The target is a 3'-kinase from an unclassified Mesorhizobium, possibly just one domain of it.

Target sequence: MLGDPGFDAANMFYNPLDRDALCLDPERIAHMAEVFATTLKQTPAAMLDHAIAYGCLSAAWHHEDDNAVEENRELSIAAAIRTVRATF

Starting nanobody, numbered sequentially along the chain: QVQLQESGGGLVQPGGSLRLSCAASGSILSQLFMGWYRQPPGKQREWVATIYRDGALSYADSVKGRFAISRDNAKNTVYLQMNDLKPEDTAVYYCNAYLDFRSSWGQGTQVTVSS

The two are predicted to dock like this:
Amino acid sequence: MLGDPGFDAANMFYNPLDRDALCLDPERIAHMAEVFATTLKQTPAAMLDHAIAYGCLSAAWHHEDDNAVEENRELSIAAAIRTVRATF
Amino acid sequence: QVQLQESGGGLVQPGGSLRLSCAASGSILSQLFMGWYRQPPGKQREWVATIYRDGALSYADSVKGRFAISRDNAKNTVYLQMNDLKPEDTAVYYCNAYLDFRSSWGQGTQVTVSS
Repeated sequence: MLGDPGFDAANMFYNPLDRDALCLDPERIAHMAEVFATTLKQTPAAMLDHAIAYGCLSAAWHHEDDNAVEENRELSIAAAIRTVRATF
Repeated sequence: QVQLQESGGGLVQPGGSLRLSCAASGSILSQLFMGWYRQPPGKQREWVATIYRDGALSYADSVKGRFAISRDNAKNTVYLQMNDLKPEDTAVYYCNAYLDFRSSWGQGTQVTVSS
């Protein structure tokens, strides 16, 4: 996990923590996927897949901690990323 | 490259309605993932609504129930119907189109909601 550039980039889709509207923005999601894919020499689709996986794992951790607010946030953002991913 | 032209902005009183149009050229709408964004005075541009290639719709929480995005493939045009307008909806509204991970932006149309 530490030192995996794909994991670090996936985390960025869920930031900033206080600006959920940015994280849910489909154009931002698509643009970030392109930027990270270029930087990491991967496809934008692969970057979106990493971001979805990250969000699902993070939500499961929040679920185990009974942190429903953050769990729901992570799932909402992951769903938005999945919707963008599905159009490509 | 996709080119976009917005229209329909103007001055409206609180509680009023406007319909924005975004005419696209350079591709057909069913191949585009399109949305509306706005930049309020002195603030960063923010997402408003998206229509996906398959027709699925998505809205920012601040506009749910008041705004509706739609498209007319015959006219190659996307619309934003804005109802129950509030002073905080004042912004320059931009149309965005996304094709193959490249985005195109229109020039913007001013919407002012003031009594």

All structures and binding effects described here are inferred by computation, and none has been observed in an experiment.

Each trial is compared with the reference, the best design so far, which at first is the starting nanobody. What does F101→I do in the binder's CDR3? It is predicted to diminish binding. The swap replaces an aromatic ring with a smaller, branched side chain, but neither version can be placed reliably on the target, so there are no contacts to explain the difference. The reference keeps F101.

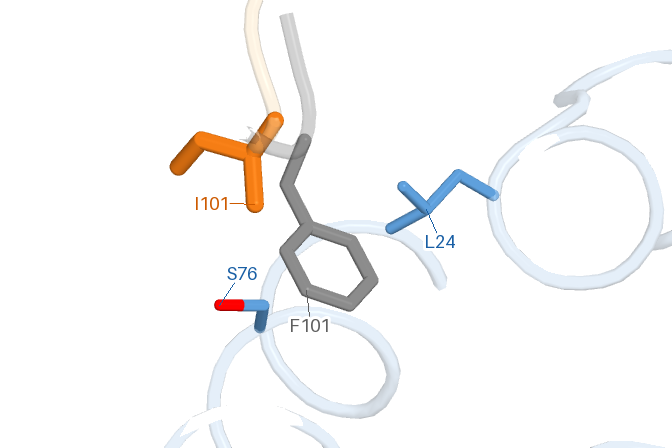
F101→I near target L24 and S76, with the old binder laid onto the new pose, the old side chain gray, the new one orange and target residues blue. Throughout, dashed lines are the polar contacts of just the one model drawn; the text goes by what most predictions agree on, which may be fewer bonds.

How does the binder fare with F33→Y in CDR1? The calculation disfavors it. Tyrosine keeps the bulky ring and adds a hydroxyl. The binder's position on the target is uncertain both before and after, leaving the cause unclear, and the swap is dropped.

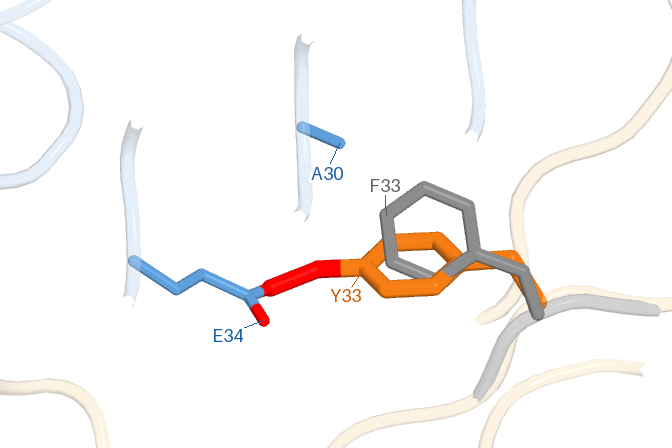
F33→Y near target A30 and E34, with the old binder laid onto the new pose.

What about F33→L at the same position? This is predicted to boost binding greatly. The nanobody now settles into a credible pose, with L33 resting against P26 in a target helix. Proline's ring offers a small nonpolar surface, and leucine may fit against it where the larger, stiffer phenylalanine and tyrosine cannot. The L33 design becomes the reference.

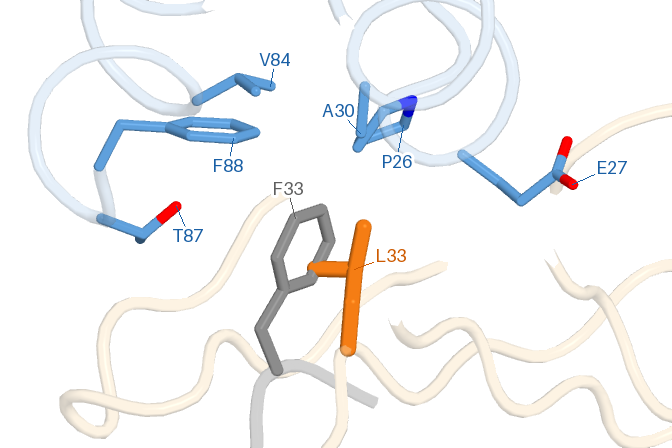
F33→L with target P26, E27, A30, V84, T87 and F88.

In the next trial, what follows from S103→K in the binder's CDR3? The variant is much less likely to bind, by the model. S103 makes a hydrogen bond to target E27, whereas with lysine the whole pose becomes unreliable. A positive charge might seem a natural partner for glutamate, but lysine is probably too long for a spot that serine already spans. S103 stays.

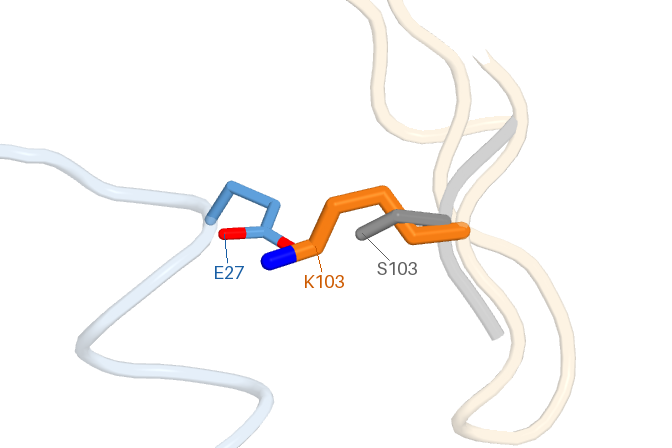
S103→K beside target E27, with the variant laid onto the earlier design's pose.

What does F101→I do when the binder also carries L33? It is predicted to bind far worse. In the reference, F101 lies against target E34 and V35, and its backbone forms a hydrogen bond with E34. With isoleucine, no dependable pose remains. Isoleucine has the same backbone groups, so the likely loss is the broad ring, which covers the helix surface and may hold the loop in place for that bond. The swap is again set aside.

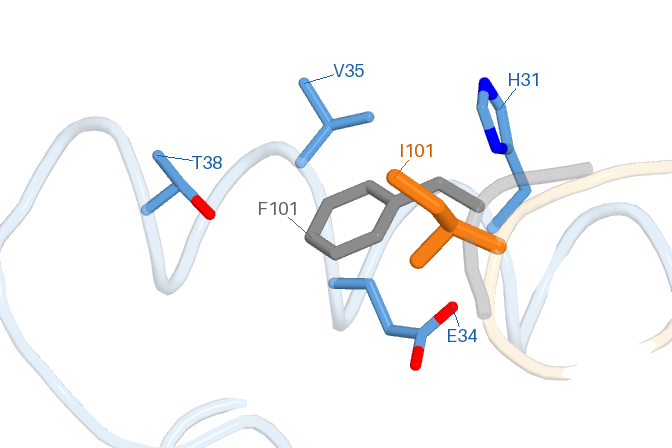
F101→I with target H31, E34, V35 and T38, the variant laid onto the earlier design's pose.

How does S30→R in the binder's CDR1 turn out? The calculation disfavors this swap. Neither serine nor arginine makes lasting contact with the target, so the added length and charge find no partner. The contacts do not account for the decline, and the reference retains S30.

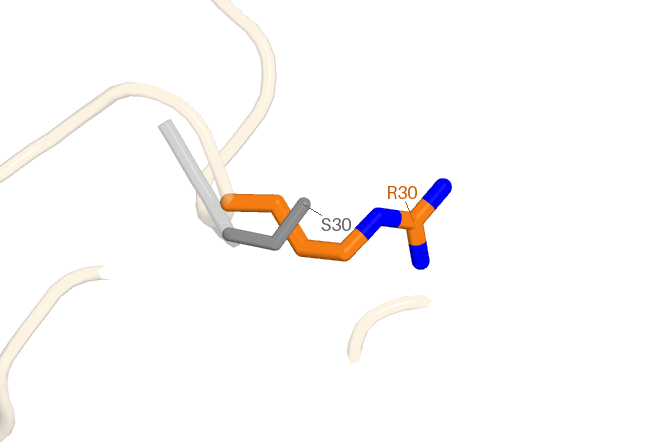
S30→R, with no target residue close enough to be drawn.

What happens with Y52→I in the binder's CDR2? Binding is predicted to diminish. Y52 sits against target P26, T83, V84 and T87, bridging separate helices. Isoleucine still meets T83 and T87 but loses P26 and V84. It seems that being hydrophobic is not enough here, and that the side chain needs a ring's reach and breadth. Y52 is kept.

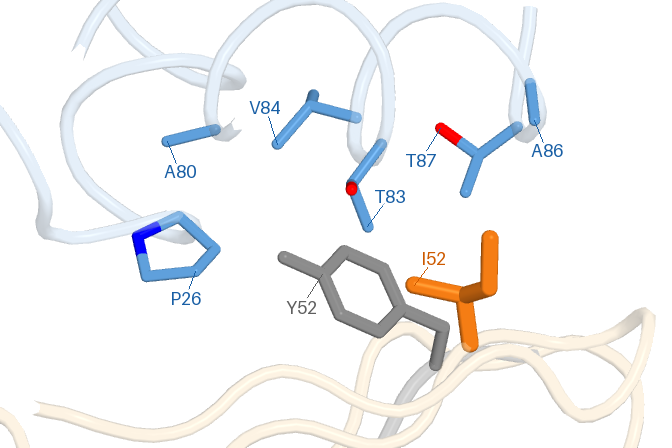
Y52→I with target P26, A80, T83, V84, A86 and T87.

What is the effect of Y98→F in the binder's CDR3? The design is predicted to bind much worse. Y98 lies along target E27, A30, H31 and E34 and forms hydrogen bonds with H31 and E34. Phenylalanine lacks only the hydroxyl, yet the model can no longer place the binder with assurance. That hydroxyl therefore appears to anchor the ring on this polar face of the helix, and the tyrosine stays.

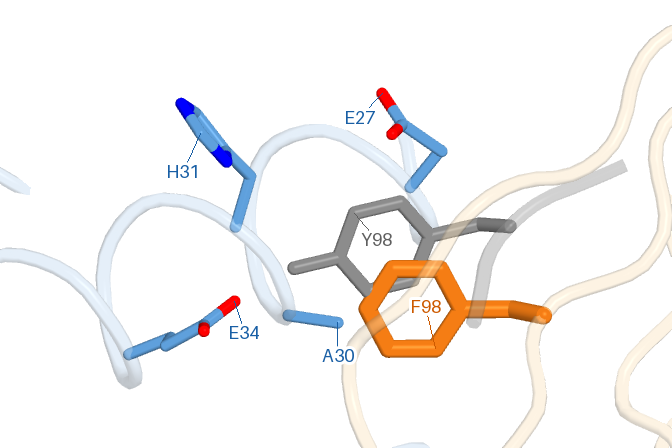
Y98→F with target E27, A30, H31 and E34.

How does the binder respond to D54→N in CDR2? It is more likely to bind, by the model. D54 only grazes target T87, and N54 brushes both A86 and T87. Such light contacts explain little. The swap does remove a negative charge while keeping nearly the same shape, which may suit a target rich in acidic residues or make this edge of the interface easier to shield from water. N54 joins L33 in the new reference.

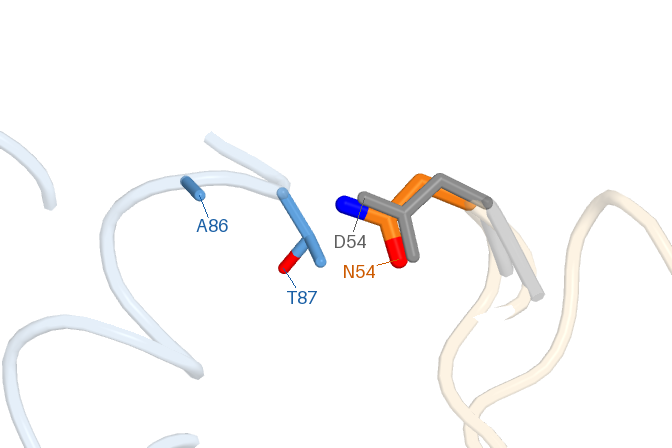
D54→N with target A86 and T87.

Back at binder position 52, what does Y52→F do? Predicted binding is essentially unchanged. F52 meets target P26, T83, V84 and T87, just as tyrosine does. Taken with the isoleucine trial, this suggests that the ring does the work and the hydroxyl is dispensable, unlike that of binder Y98. With nothing gained, the reference keeps Y52.

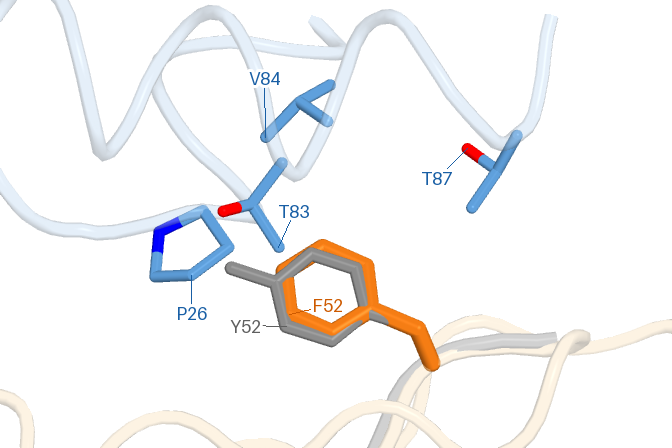
Y52→F with target P26, T83, V84 and T87.

What comes of L33→G in the binder's CDR1? The calculation strongly disfavors it. In the current reference, L33 nestles against target P26 and E27. Glycine has no side chain to fill that space and loosens the backbone, and the pose becomes uncertain. Since phenylalanine and tyrosine also give no reliable pose, this position seems to need a medium-sized nonpolar group. L33 remains.

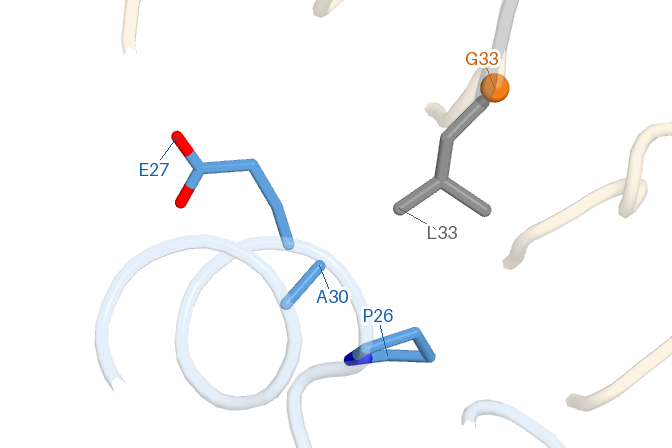
L33→G with target P26, E27 and A30, the variant laid onto the earlier design's pose.

Another trial makes the swap D100→N in the binder's CDR3, and with what result? The design is predicted to bind about as well as before. D100 puts a negative charge close to target E34, while the neutral N100 merely skims that residue. Removing a like charge might be expected to help, but the repulsion may be weak, perhaps because water screens it. The swap is not carried forward.

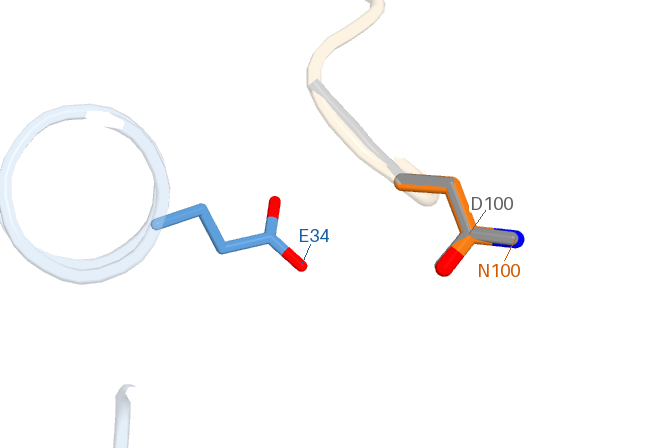
D100→N beside target E34.

How does S103→N compare with the serine in the binder's CDR3? It is predicted to bind worse. Asparagine preserves the hydrogen bond to target E27 and also presses against that residue, so the contacts alone do not explain the loss. Together with the lysine result, it hints that space is tight and that larger side chains strain the fit. The reference keeps S103.

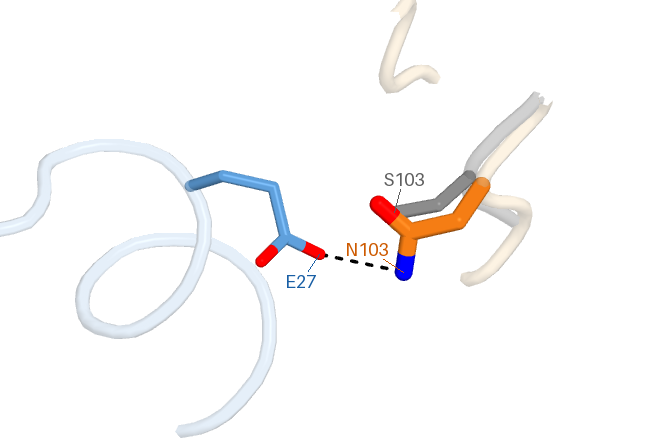
S103→N beside target E27.

What does L32→R do in the binder's CDR1? This swap is predicted to boost binding. L32 has no persistent contact with the target. R32 forms a hydrogen bond to the backbone of target T87 and lies against T87 and F88, at the end of the chain. Arginine suits such a site, since its long stem can rest on nonpolar surface while its tip donates to a backbone oxygen. Elsewhere, binder Y98 loses its hydrogen bond to target H31, though it keeps the one to E34. The gain apparently outweighs that cost, and R32 enters the reference alongside L33 and N54.

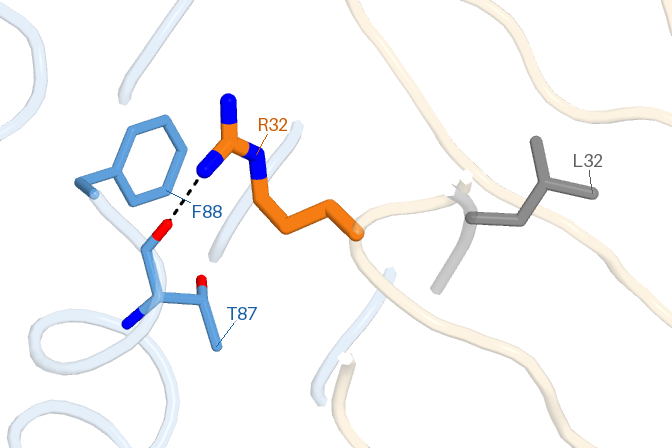
L32→R with target T87 and F88.

What is the outcome of A56→V in the binder's CDR2? The calculation is indifferent to it. Alanine makes only glancing contact with target T83, and the same is true of valine. The extra nonpolar bulk seems to find nothing to fill at this margin of the interface, so A56 stays.

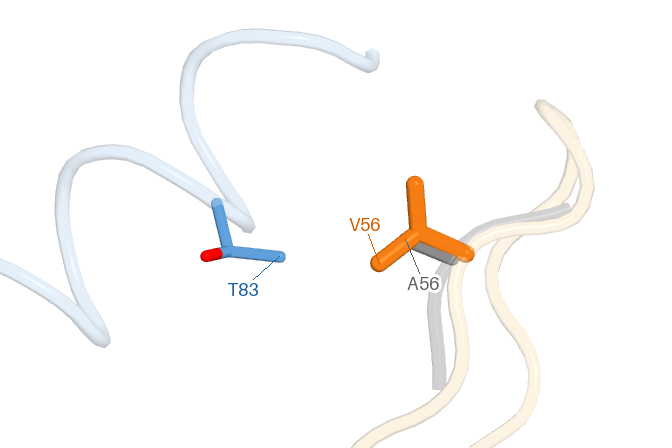
A56→V beside target T83.

And what of N96→Y in the binder's CDR3? The variant is about as likely to bind as the reference, by the model. N96 just reaches target E27, whereas Y96 lies firmly against it. The ring adds no hydrogen bond, and covering a charged group may cost as much as the closer contact earns. The swap is left out.

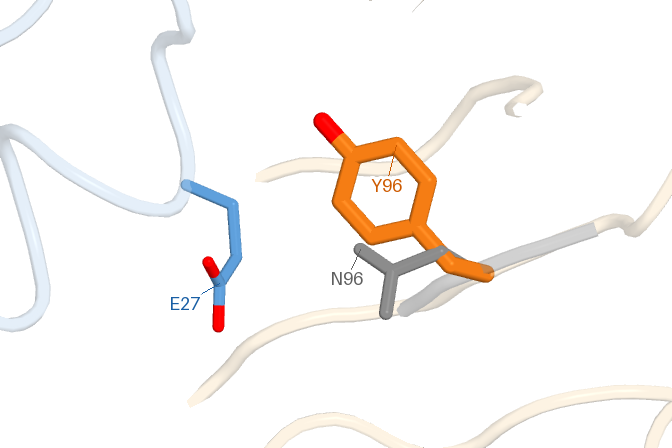
N96→Y beside target E27.

The best design overall carries F33→L, D54→N and L32→R. It is predicted to bind far better than the starting nanobody, and the model is confident of its interface.

Final sequence: QVQLQESGGGLVQPGGSLRLSCAASGSILSQRLMGWYRQPPGKQREWVATIYRNGALSYADSVKGRFAISRDNAKNTVYLQMNDLKPEDTAVYYCNAYLDFRSSWGQGTQVTVSS

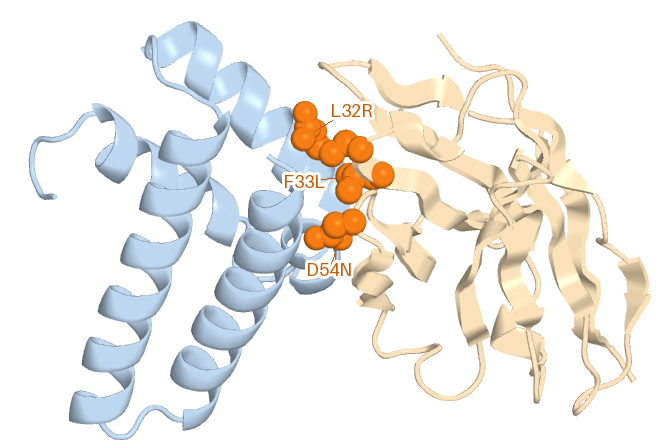
The whole final complex, with the target pale blue, the binder pale orange and the side chains that differ from the start as orange spheres.

What, then, does this target want from a binder? Around target P26, the predictions favor a well-fitted nonpolar surface. That means leucine at binder position 33 and an aromatic ring, tyrosine or phenylalanine, at 52 to bridge across to target T83, V84 and T87. Binder framework residues W47 and T50 also rest on P26, while Y37 and Q44 form hydrogen bonds with target D25 and R19 respectively, although no trial tests these.

Along the target helix from E27 to V35, the predictions favor tyrosine with its hydroxyl at binder position 98, phenylalanine at 101 and a small hydrogen-bonding serine at 103. Near target T87, they favor arginine at binder position 32, which joins binder R53 in bonding to the target backbone, and neutral asparagine over aspartate at 54.

The calculation counts against a ring or glycine at binder position 33, isoleucine at 52 or 101, phenylalanine at 98, longer side chains at 103 and arginine at 30. Extra bulk at 56 or 96 and removal of the charge at 100 bring no predicted benefit.